# Variants of a minibinder against a Symbiobacterium TY-Chap protein

The target was the TY-Chap central domain-containing protein from Symbiobacterium.

Target sequence: MNKAEMYYEYLKEEGYVPRYDSDGDIVFKVEGLTYLLFASEDDEPFFRLCLPNIWKVESAAERERALAAACRVNAEIKVVKLHLVEDNVWASVEMLIDPPEGFKPVFDRALKIVRLGAERFVSYMNTPVQ

Starting binder sequence: MKKYRGKYLYRLPNGEMKEIELKNKKDLKELVKDFGLKNLFGDVSKIDEQEFADIVDFLIRAGLIKFID

The predicted pose of the binder on its target:
């Protein structure tokens, strides 16, 4: 069973409804949000769970605000990174896990951490300058 | 008691708080769009009641809206 199959079967066992996307990565919905779980076999210990495209940056000023907010969240919340992919902000949890099955005991926490990162980032983007 | 339809405080781009009545999916779709979050939740016009509640819960938890009535 490769890493992708292991992730998919684990998600099914835990009651999620996973599907493969066109790139072979795993997509599943939890509480209104669609998560992306990367399943690359090239870097077997690498685990990456994301909320993609949580915020679209539409100007240079908004980019400056988004970078500042991302930096704050990254400093405040362990493990999560808020980062730009082109003009969109992503929230990601990236871990090196060896053997790969070791993701199972930390998956629920990783899921909560990604969501918390996204929530706090969005909160900071909508907080007036004081 | 958690409410997902009703009146909420909503922040304008200039930082002023505004009241909005969230009555239906059209209202929620406009709200999600105004926060720049339309890509996060997909097509709001096609959601069910559980998804409606989930999206509103996200907006509350992120501090974007606050239930008032």

All structures and outcomes described here were computed from a structural model, so they are plausible predictions that no measurement has verified.

## The helices facing the target

The first change, E51D, shortened a glutamate in binder helix 3 that formed a salt bridge with target K29. The predicted interaction was essentially undisturbed by the change. D51 still paired with K29, which suggested that either acid could reach the lysine, although the salt bridge between binder D57 and target R115 was lost. The starting design remained the baseline.

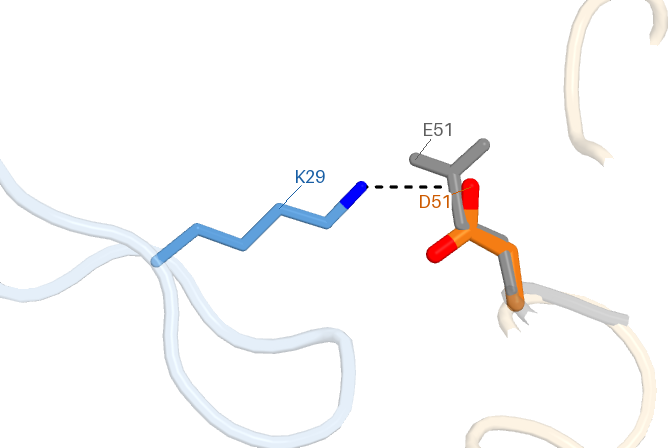
E51D beside target K29, with the old side chain in gray, the new one in orange and the target residue in blue. Throughout, dashed lines are the polar contacts of just the one model drawn; a bond that most other predictions lack is treated as absent in the text.

F58A removed the aromatic ring from a helix 3 residue that rested against target L33 and E119. When binding was modelled for this variant, the result was a large loss relative to the baseline. The binder could not be placed reliably on the target. The ring probably filled a space between a target strand and helix that a methyl group left empty.

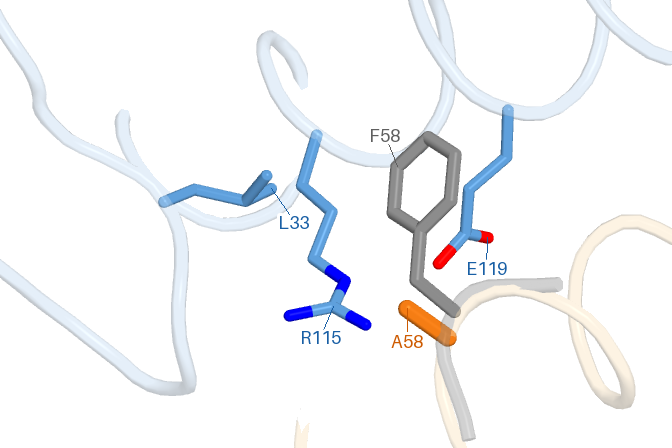
F58A laid onto the earlier design's pose, with target L33, R115 and E119.

In binder helix 2, L37Q replaced a leucine lying against target W55 and V122. The change was evaluated for its predicted effect on binding, and the call was strongly unfavorable. No dependable bound arrangement emerged. A polar amide would likely give up its hydrogen bonds to water and gain little from these two nonpolar neighbors.

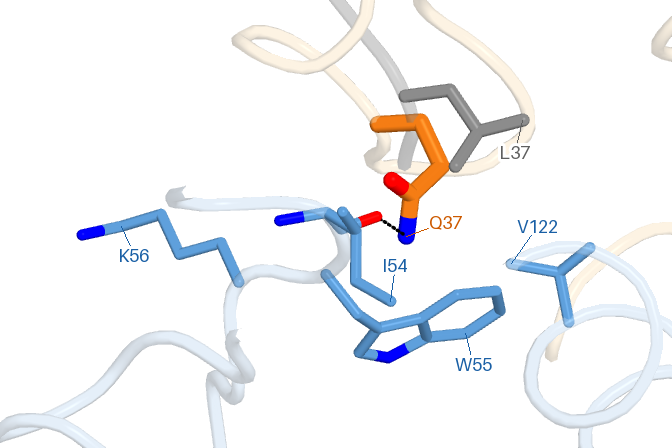
L37Q with target I54, W55, K56 and V122.

## Around the target's C-terminal helix and tail

G15Y put a tyrosine in binder strand 2, where glycine had only grazed target P128. With this change, the binder was predicted to rank alongside the baseline. Y15 lay against target P128 and Q130, and binder F58 gained contact with target V122. Extra packing on the target's tail apparently added little, and the change was not kept.

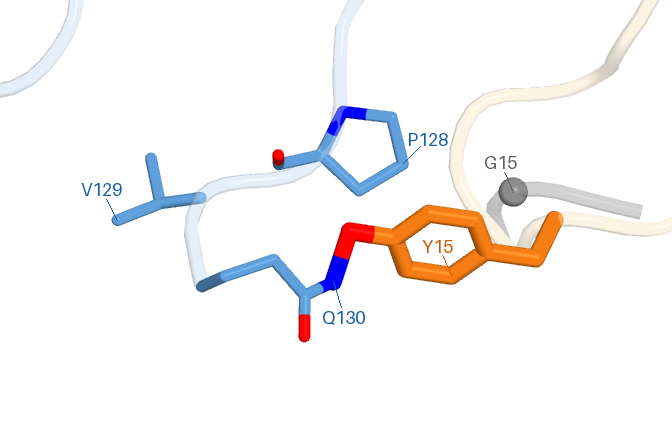
G15Y with target P128, V129 and Q130.

A62N enlarged a helix 3 alanine that sat against target E119 and V122 and made a backbone hydrogen bond to target S123. As for predicted binding, the change hurt it badly. The model gave no trustworthy placement for this variant. The two helices probably approached too closely here to admit a larger, polar side chain.

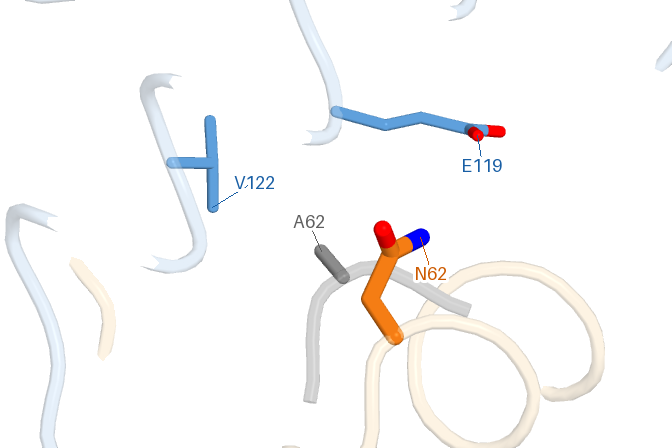
A62N with target E119 and V122.

## The binder's strands and their connecting loop

M17F exchanged a strand 2 methionine, which had no consistent contact with the target, for phenylalanine. Computed binding came out stronger than for the baseline. F17 made no lasting target contact either. Elsewhere, binder F35 gained a backbone hydrogen bond to target N126, binder D54 met target G32 and hydrogen-bonded to its backbone, and binder L64 lost contact with target V122. The benefit was presumably indirect, perhaps from altered packing within the binder. M17F was carried forward.

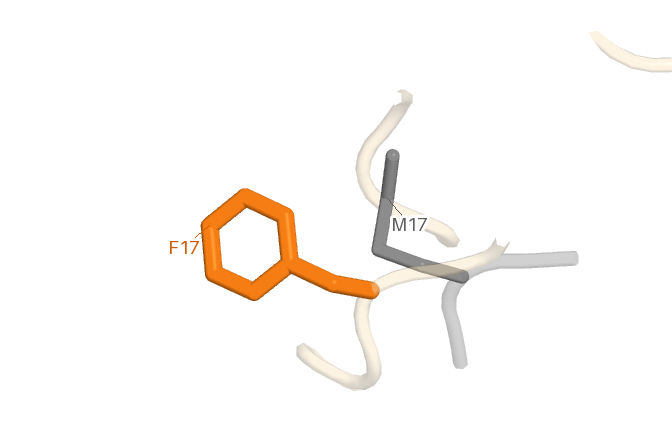
M17F, with no target residue close enough to be drawn.

P13K replaced a proline in the loop between the binder's strands, where it had brushed target P128. Due to this change, the predicted interaction was reinforced. K13 touched target N126 and P128 only lightly, while binder N39 gained a hydrogen bond to target N88. Releasing the proline's backbone constraint may have let the binder settle differently, but the lysine's own contacts did not explain the gain. The baseline now carried M17F and P13K.

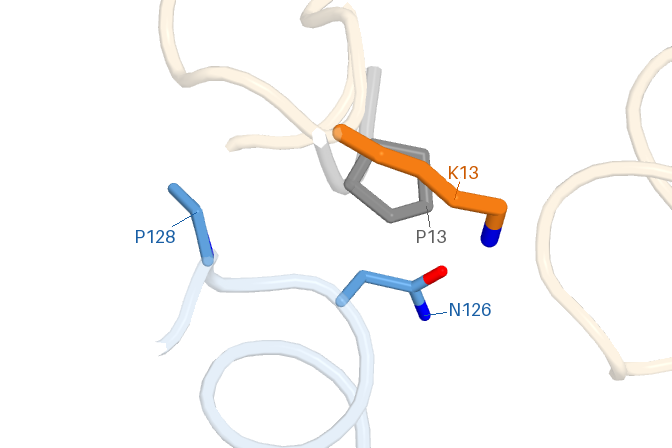
P13K with target N126 and P128.

N14Y changed the neighboring loop residue, an asparagine in glancing contact with target P128. Binding was examined in the model, and the result was a loss relative to the baseline. Y14 still only skimmed P128, so the contacts offered no explanation. Asparagine adopts turn conformations that are harder for most residues, which may have mattered in this loop.

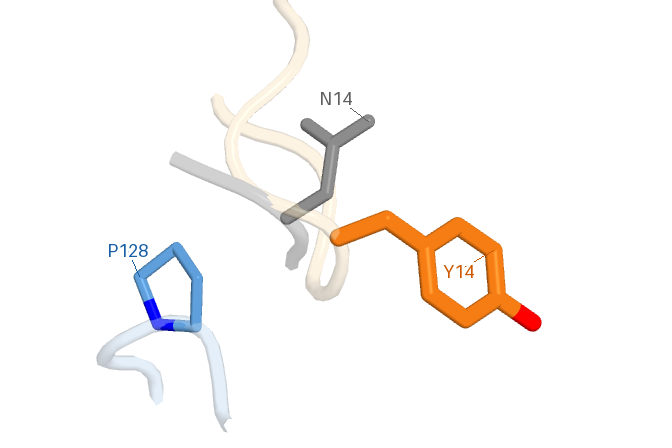
N14Y beside target P128.

Y10K placed a lysine in binder strand 1, at a tyrosine with no persistent target contact. The effect on binding was computed, and the call was neutral. K10 likewise found no steady partner, consistent with a position outside the interface. The hydrogen bond from binder N39 to target N88 disappeared without evident cost, which cautioned against crediting that bond for the gain from P13K. Y10 was retained.

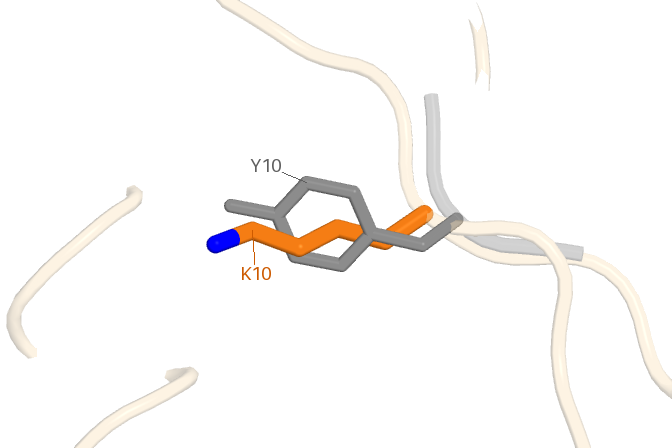
Y10K, with no target residue near enough to be shown.

## The aromatic side chains of the helices

In binder helix 1, F35L replaced a phenylalanine that leaned on target N126 and also made a backbone hydrogen bond to it. The variant was expected to rank about level with the baseline as a binder. L35 kept the hydrogen bond but lost the packing. Binder L9 gained contact with target V129, and binder R11 with target T127 and V129, while the links from binder N39 and D54 to target N88 and G32, respectively, were lost. These shifts may have offset one another, and the baseline stayed as it was.

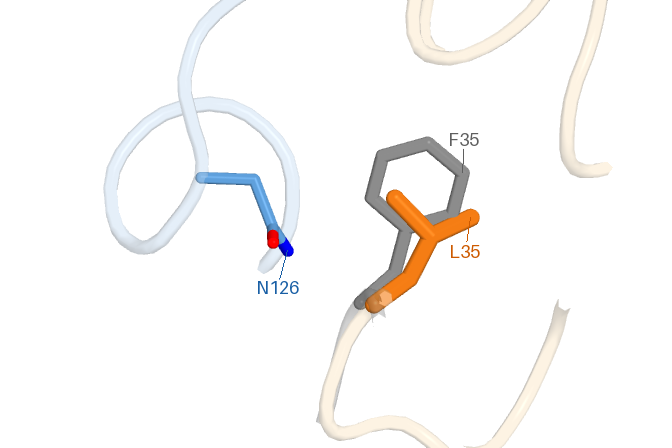
F35L beside target N126.

F58Y added a hydroxyl to the helix 3 ring, which in this baseline contacted target L33, E119 and V122. That addition hurt predicted binding. The binder shifted, leaving Y58 against target L33, R115 and E119. Binder K13 reached target W55, K56 and E58, but binder F35 parted from target N126 and binder L37 from target W55. Together with F58A, this suggested a site that needed a large nonpolar group but could not easily accommodate a polar tip.

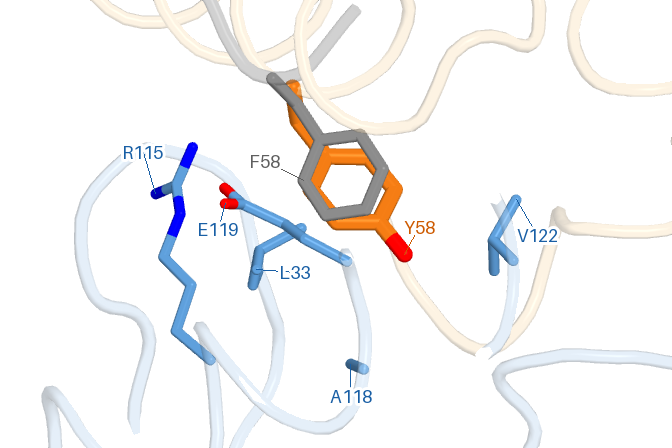
F58Y with target L33, R115, A118, E119 and V122.

F41E put a glutamate in helix 2, where phenylalanine had rested on target L33. Modelled binding came out weaker than for the baseline. E41 had no stable target contact, and the binder moved, again separating its F35 from target N126 and its L37 from target W55. New contacts from binder L9 and K13 did not make up the difference. A charged carboxylate was probably a poor substitute for a ring in covering the target's leucine.

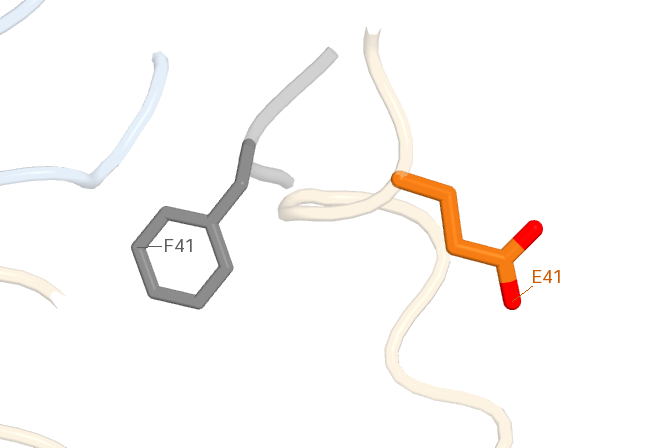
F41E, with the old binder laid onto the new pose and no target residue close enough to be drawn.

## The target's tail and the patch around V122

G15I introduced isoleucine at the strand 2 glycine that lightly touched target P128. Due to this change, the predicted interaction was undermined. I15 held no regular contact with the target, and binder N39 lost its hydrogen bond to target N88. Tyrosine had been tolerated here on an earlier baseline, so size alone was an unlikely cause. Isoleucine branches right next to the backbone, which may have suited the local conformation less well.

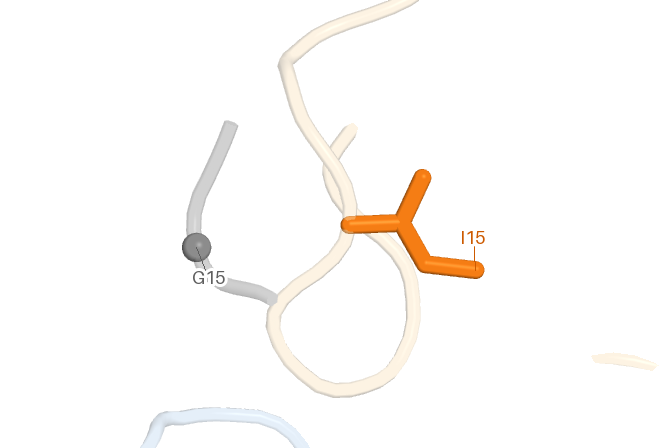
G15I, with the old binder laid onto the new pose and no target residue near enough to be shown.

L64H changed a leucine in the binder loop after helix 3, where it lay against target N126. When binding was computed, the result was a large loss relative to the baseline. The model did not settle on a credible complex. The more polar, flat histidine may have fitted poorly against the target or within the binder itself, but there were no reliable contacts to distinguish these possibilities.

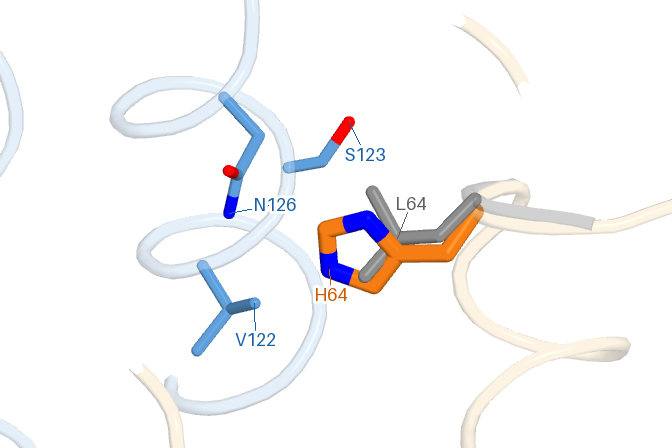
L64H laid onto the earlier design's pose, with target V122, S123 and N126.

L37V shortened the helix 2 leucine that contacted target W55 and V122, while keeping it nonpolar. Its predicted effect on binding was evaluated, and the call was strongly unfavorable. V37 still touched both residues, but the binder had moved. Binder K13 formed salt bridges with target E58 and E62, and the backbones of binder G36 and target K56 hydrogen-bonded. Meanwhile, binder F35 lost its hold on target N126, and binder D54 its hydrogen bond to target G32. Read with L37Q, this implied that the site needed leucine's reach and shape as well as its nonpolar character.

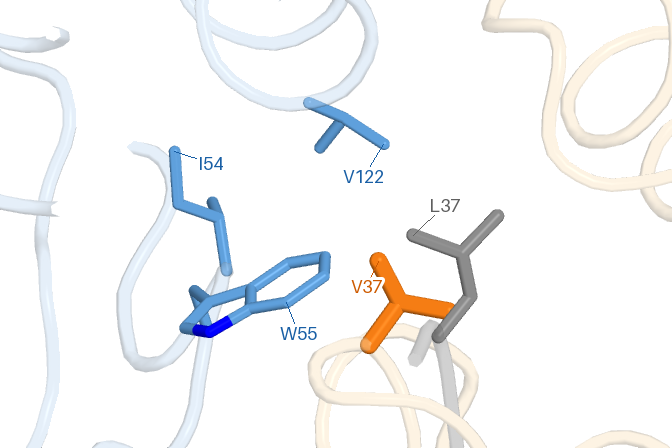
L37V with target I54, W55 and V122.

R11L replaced a strand 1 arginine that, in this baseline, hydrogen-bonded to target S123 and T127, including the backbone of S123. With this change, the binder was predicted to rank above the baseline. L11 made only faint contact with target N126 and T127, so new packing did not account for the gain. The arginine's hydrogen bonds may not have repaid the cost of immobilizing and partly desolvating a long, charged side chain. R11L was carried forward.

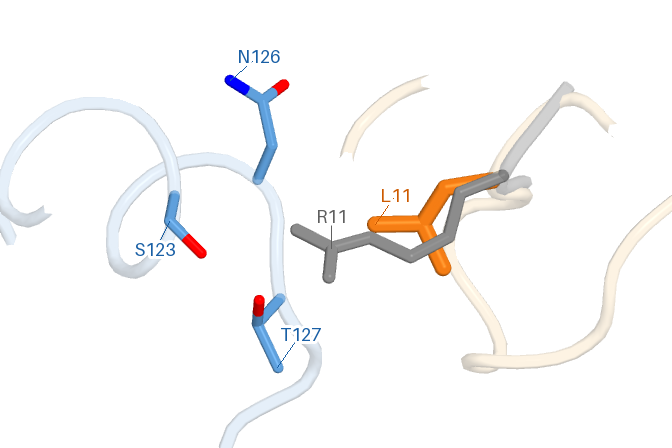
R11L with target S123, N126 and T127.

## The interface as a whole

The best design combined R11L, P13K and M17F. It was predicted to bind far better than the starting design, and its interface was modelled with confidence.

Final binder sequence: MKKYRGKYLYLLKNGEFKEIELKNKKDLKELVKDFGLKNLFGDVSKIDEQEFADIVDFLIRAGLIKFID

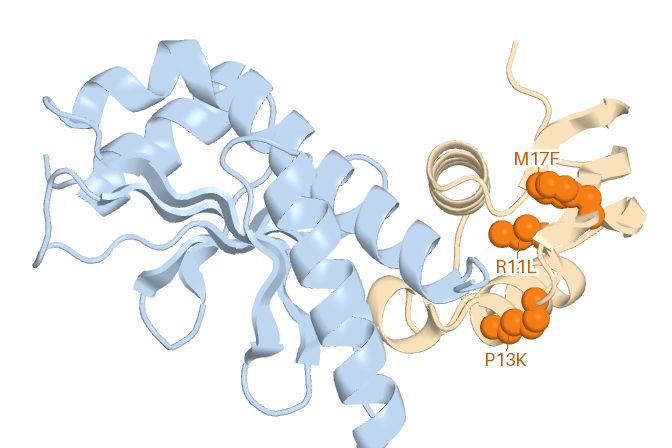
The whole final complex, with the target in pale blue, the binder in pale orange and the side chains that differ from the start as orange spheres.

The predictions favored a binder that covered target L33, I54, W55 and V122 with closely fitting nonpolar side chains. On the binder, that meant leucine at 37 against W55 and V122, and phenylalanines at 41 and 58 against L33. Binder L40 also covered target L33 and I54, although it was never varied. Along the target's helix, the model preferred a small alanine at binder position 62 and leucine at 64. Position 35 accepted phenylalanine or leucine, both of which kept the backbone hydrogen bond to target N126.

Polar contacts surrounded this core. Either acidic residue at binder position 51 paired with target K29. In the final model, binder D57 and R61 formed salt bridges with target R115 and E119, respectively, while binder N39 hydrogen-bonded to target N53 and N88, and binder D54 to target G32. Those four binder positions were not tested directly.

The predicted gains came from outside the core, with leucine at 11, lysine at 13 and phenylalanine at 17, all of which had little or no target contact. The predictions argued against shrinking the core's large side chains, adding polarity or charge to them, crowding position 62, or placing tyrosine at 14 or isoleucine at 15. They favored preserving the core's fit over gaining peripheral contacts in a shifted pose.